Student: The target is a bacterial MPN domain-containing protein, possibly just one domain of it: MRLPAEVARAVREHLSRAYPEEGCGVLLGRESEVGREVVRAIMISNRNRDSRGNRYLIAPEEFLRAERQGREAGLDVVGFYHSHPDHPALPSAFDLEHAWPYYCYVIVSVERGAAGGLTSWRLRDDRSRFDSEPVELLQRPSPDDRDDPGEPR

The starting design is a 94-residue minibinder: GLTPKEELELRLERLTGLIPEAASALVNGKITIDEAFAKVREVLKGFSEEIRRQLEEFKREVKAGPMDKEMKKRIIATMFRLAMEMQAEMIRRQ

This is the structural model for those sequences.
């Protein structure tokens, strides 16, 4: 899974600000022959908690809004992200029970408010378990550089 | 007896478990599109005609094409979106 460094930074900042609560969001991008590319992350308010306070749930209307924003920009939903406050960035039994094939599930441990690195997981087609996948952080040129081929760096 | 809130939570839990299981079984070739649709239809009782229309149209598209990687992606994305639409409708009826 390929992820722009600025998107990764924004995700980690969001999840740090949400601490000690679980933060979550939607990943928009494209799937191609060379793999999955994330283009944008949409931050979602995680207000639908059970009584234990540990579960994340993306409200249906928040998902539909994010999916629509993606369609308007020519992007697909390719995955989701959420944090594990003070716990390892490993899929839980709850994550496994509620996951879908195809999507990537990005998990970030947030230890005492400090977001760690991103881990990415994909549910097997038969839903038996998650497999980890590499996260490739992509560096982007500044916006001023990408649209002006005649301008020196 | 269950309270209205508890009934809603139980129905939402069934939707979140049943639909992804059906989607997975379909893309793995373990069930046919007709069998997957039958499982989803049982959960759909009382939902809008628009949701039912979208599912019928999608069923025809799946039947018309091969079960390749692109179709599997479309199945997962479509069923996920429809599951979210069903949950949103159920919450609004509360």

Where do they meet?

Tutor: Every structure and binding outcome here comes from prediction, not measurement. Binder helices 1 and 4 surround the target's loop residue Trp100. Helix 4 also covers target Pro60, Phe63, Leu64, Pro101, Tyr102 and Tyr103, while helix 1 reaches the target loop carrying Asp125 and Arg127.

Student: What does A77V, in helix 4, do?

Tutor: The mutant is predicted to bind better and becomes the incumbent, the design that further changes build on. Ala77 only grazes target Tyr103, whereas valine rests against Tyr102, and binder Arg81 gains contact with target Glu67. The branched side chain probably fills space beside the aromatic ring.

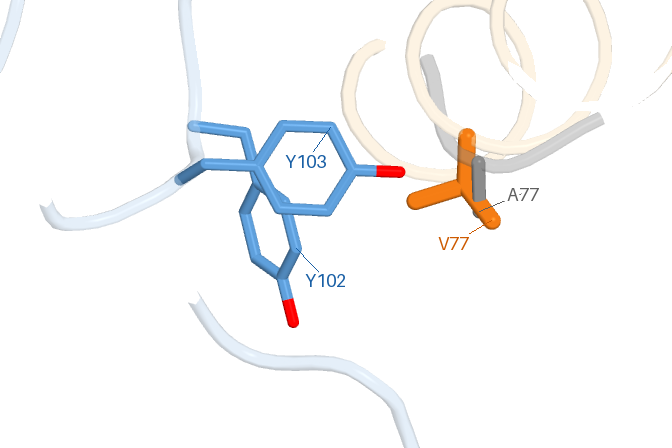
A77V beside target Tyr102 and Tyr103, with the old side chain gray, the new one orange and target residues blue. Each close-up shows one of several predicted models, with close polar atoms joined by dashes; the discussion ignores those that don't recur across predictions.

Student: And R81F, a turn along?

Tutor: It is predicted to bind worse, so arginine stays. Phenylalanine keeps the contact with target Glu67 and adds Leu64, but an acidic neighbor likely prefers a positive charge to a nonpolar ring.

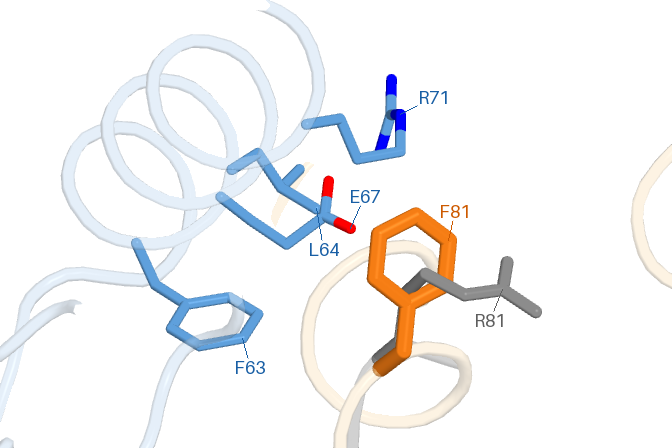
R81F with target Phe63, Leu64, Glu67 and Arg71.

Student: What about R81K?

Tutor: Predicted binding is about the same, and the incumbent stands. Lysine lies against target Glu67, as arginine does, and forms a salt bridge with it, but sits near the like-charged target Arg71. Either basic residue seems to suit this position.

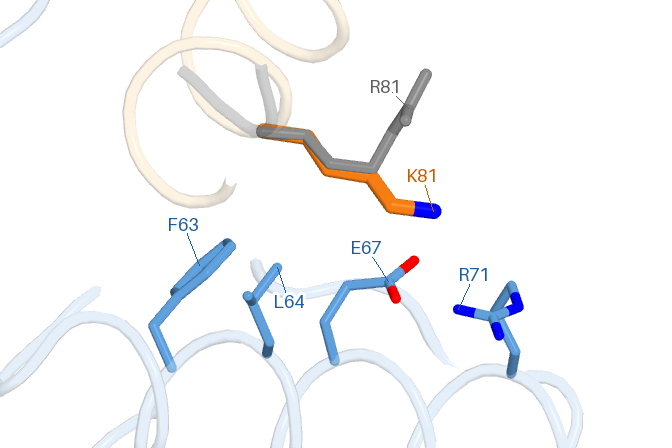
R81K with target Phe63, Leu64, Glu67 and Arg71.

Student: How does K73V, in the same helix, fare?

Tutor: It is predicted to bind about equally well and is not kept. Both lysine and valine lean on target Tyr102, suggesting that this contact does not need a charge.

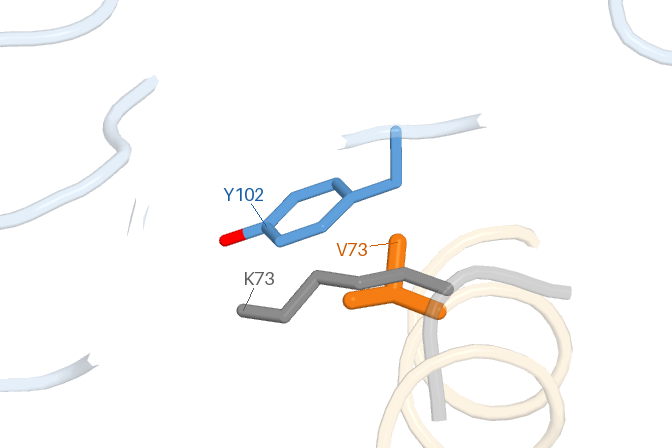
K73V beside target Tyr102.

Student: What happens with E6A, in helix 1?

Tutor: The prediction is essentially unchanged, so Glu6 remains. Neither side chain has a lasting target contact in this comparison, which may explain why trimming it matters little.

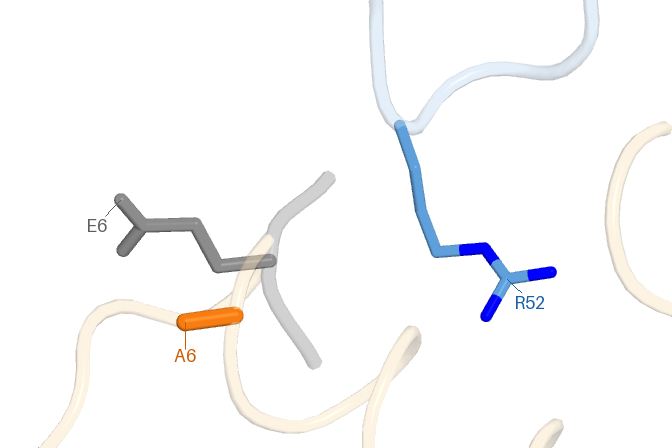
E6A with target Arg52.

Student: And E9Q, in that helix too?

Tutor: The mutant is predicted to bind much like the incumbent, which stays. Glu9 rests against target Arg52, while the neutral glutamine only brushes Asp50, Arg52 and Arg55. The original contact appears to contribute little.

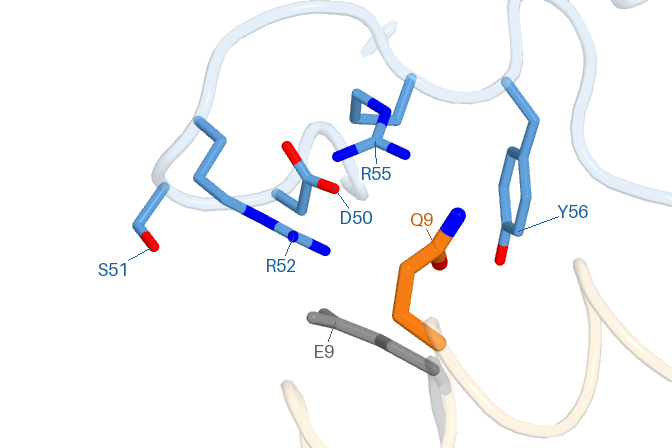
E9Q with target Asp50, Ser51, Arg52, Arg55 and Tyr56.

Student: What does K5N do?

Tutor: It leaves predicted binding about level and is set aside. At this early position in helix 1, neither lysine nor asparagine consistently reaches the target.

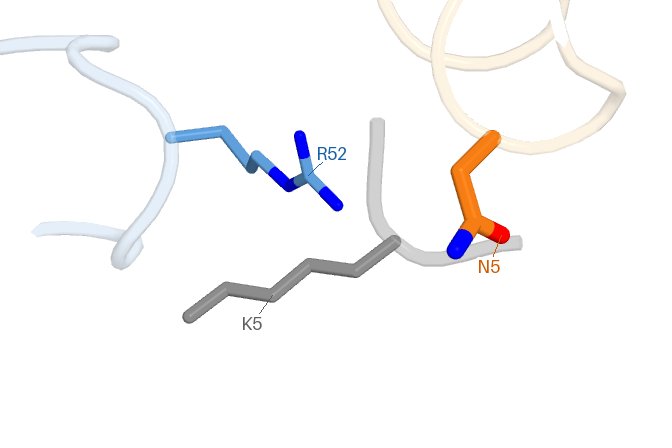
K5N with target Arg52, the old binder overlaid on the new pose.

Student: How about E9D?

Tutor: There is no clear shift in predicted binding, so Glu9 stays. The shorter aspartate keeps the charge but exchanges contact with target Arg52 for a hydrogen bond to Ser51, apparently an even trade.

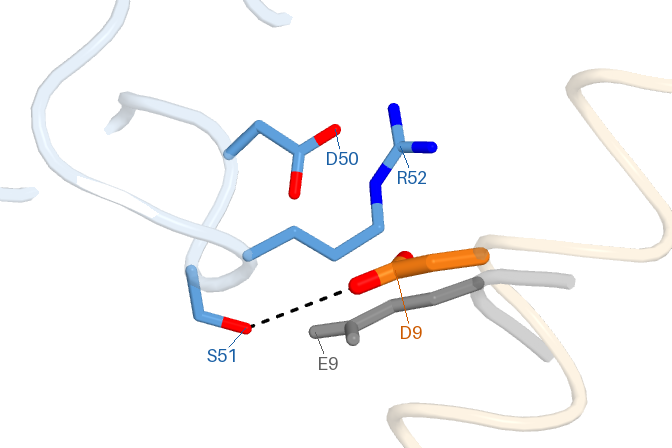
E9D with target Asp50, Ser51 and Arg52.

Student: What comes of N28T, farther along helix 1?

Tutor: This mutant is predicted to bind better, so the incumbent now carries A77V+N28T. Asn28 touches target Asp125 and Asp126 and hydrogen-bonds to the Asp125 backbone. Threonine touches both but loses the bond, so the contacts do not explain the gain.

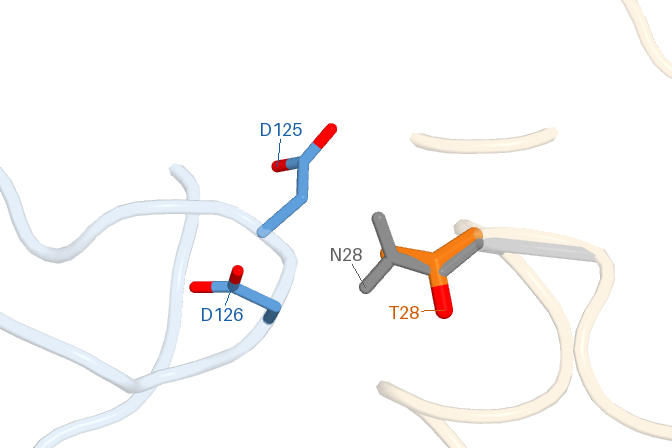
N28T beside target Asp125 and Asp126.

Student: And V27Y, next door?

Tutor: It is predicted to bind far worse, and valine is retained. Val27 contacts target Asp125. Tyrosine reaches Pro101 as well, and binder Ile76 gains contact with target Tyr103. Added contacts alone cannot account for such a drop, though the large ring may fit poorly between these target loops.

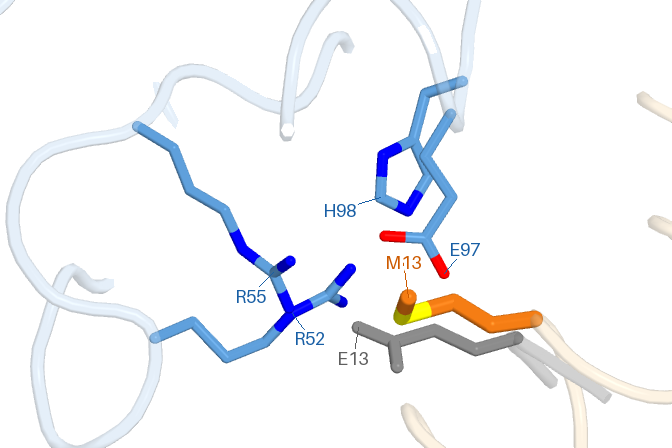
V27Y with target Pro101 and Asp125.

Student: What about S24K, a turn back?

Tutor: The mutant is predicted to bind worse and is dropped. Ser24 hydrogen-bonds to the backbone of target Asp125 and touches Arg127. Lysine instead bonds to the target's Ala99 backbone and lies against Pro101 and Arg127, bringing two positive charges together. Binder Pro20, Val27 and Thr28 also lose their respective contacts with target Arg127, Asp125 and Asp126. Bulk and repulsion may both unsettle the fit along this loop.

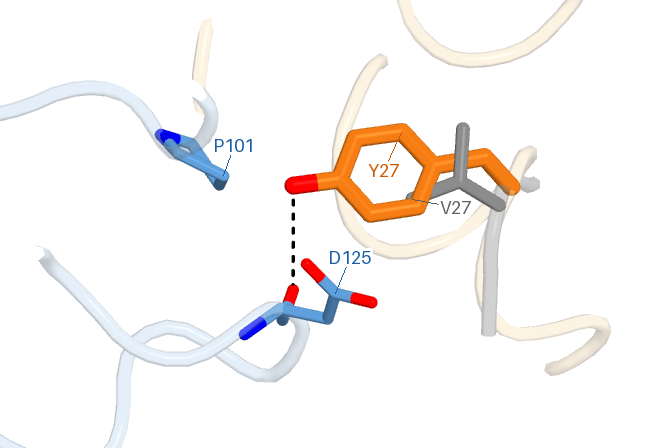
S24K with target Ala99, Trp100, Pro101, Asp125, Asp126 and Arg127.

Student: How does P20R, within helix 1, compare?

Tutor: It is predicted to bind better, making A77V+N28T+P20R the incumbent. Arginine keeps proline's contacts with target Trp100 and Arg127, adds His98 and hydrogen-bonds to the Glu97 backbone. Binder Glu13 gains a hydrogen bond to target His98, and binder Glu9 meets target Asp50, although binder Ile19 loses touch with target Trp100. The longer reach, perhaps together with removing proline from a helix, seems to outweigh the nearby positive charge of Arg127.

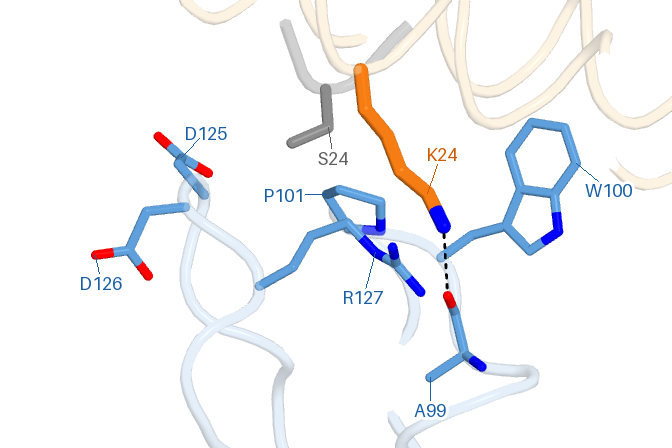
P20R with target Glu97, His98, Ala99, Trp100 and Arg127.

Student: What does F80P do in helix 4?

Tutor: That mutant is predicted to bind far worse, so the incumbent holds. Binder Phe80 nestles among the target's Phe63, Trp100, Tyr103 and its own Phe80. Proline reaches only Trp100 and Tyr103. Binder Ile76 loses target Trp100 and binder Glu13 loses target His98, though binder Arg20 gains a hydrogen bond to the His98 backbone. Proline probably both underfills the aromatic pocket and strains the helix, and this change cannot separate those effects.

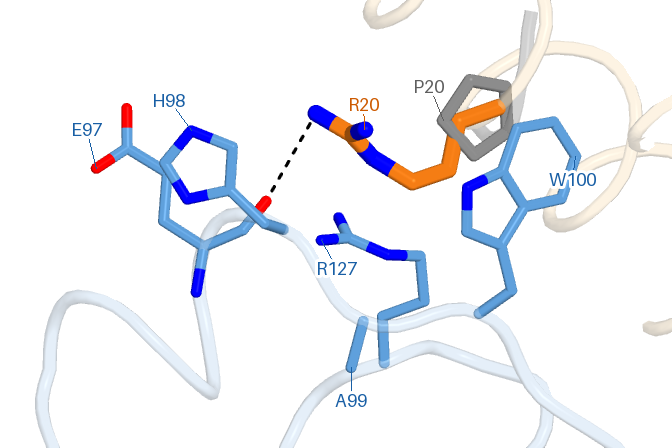
Binder change F80P among target Phe63, Phe80, Trp100 and Tyr103.

Student: And E9Q on the present incumbent?

Tutor: Predicted binding again stays about the same, and glutamate is kept. Glu9 now touches target Asp50 and hydrogen-bonds to both the side chain and backbone of Ser51, whereas glutamine merely skims Asn54. Binder Glu13 also loses its links to target Arg52 and His98, so this polar network looks dispensable.

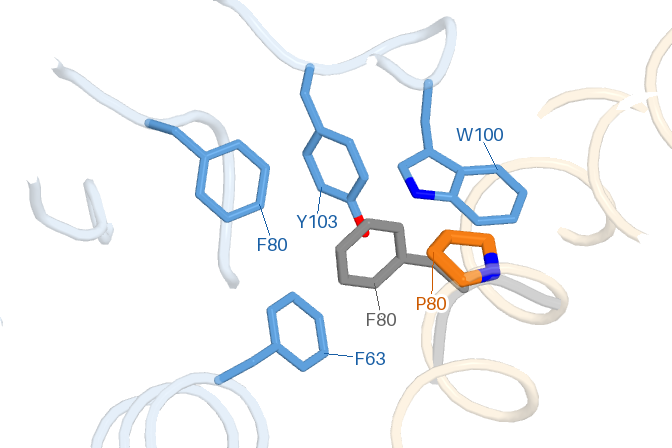
E9Q with target Asp50, Ser51 and Asn54.

Student: What about E13A?

Tutor: It is predicted to bind about as well as the incumbent and is not adopted. From helix 1, Glu13 makes a salt bridge with target Arg52 and a hydrogen bond with His98, while alanine has no stable contact. Such polar bonds may barely repay the cost of shedding water.

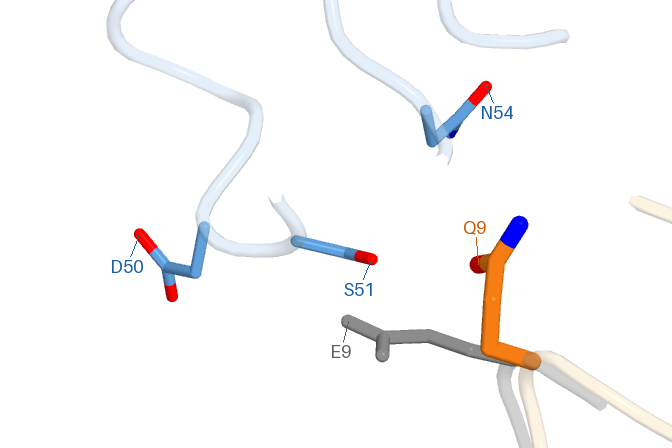
E13A with target Arg52, Leu57 and His98.

Student: Which design comes out best?

Tutor: Before that, one helix 1 mutant needs placing: E13M, made on A77V+N28T, just before V27Y. It is predicted to bind about the same and is not kept. Glu13 has no lasting target contact in that design, and methionine's new contact with target Arg55 seems to add little.

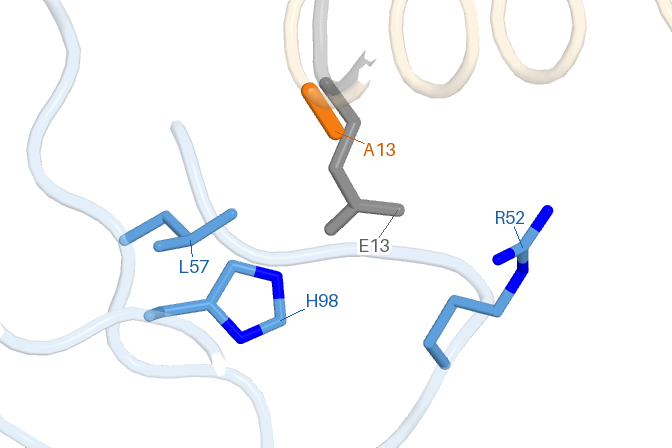
Binder position 13 with target Arg52 and His98.

Tutor: The best overall is A77V+N28T+P20R, predicted to bind far better than the start, with a confidently modelled interface: GLTPKEELELRLERLTGLIREAASALVTGKITIDEAFAKVREVLKGFSEEIRRQLEEFKREVKAGPMDKEMKKRIIVTMFRLAMEMQAEMIRRQ

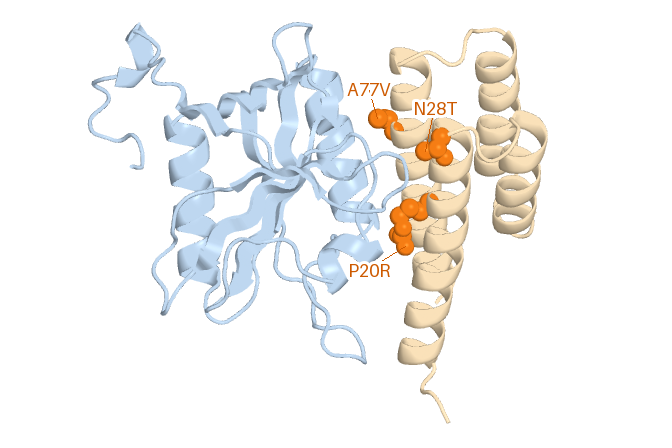
The final complex, with the target pale blue, the binder pale orange and the side chains of A77V+N28T+P20R as orange spheres.

Student: So what does this target want from a binder?

Tutor: The predictions favor a nonpolar face on helix 4, with aromatic binder Phe80 in the pocket beside target Trp100, and valine rather than alanine at 77 against target Tyr102. Binder Ile76, Met79, Ala83 and Met84 extend that face, though no mutant tests them. Binder position 81 favors arginine or lysine near target Glu67.

On helix 1, they favor arginine at 20, reaching the target's Glu97 backbone, and compact side chains along the target's Asp125 loop: serine at 24, valine at 27 and threonine at 28. Binder positions 5, 6, 9, 13 and 73 tolerate the changes tried. The predictions argue most strongly against proline at 80 and tyrosine at 27, and also against lysine at 24 and phenylalanine at 81.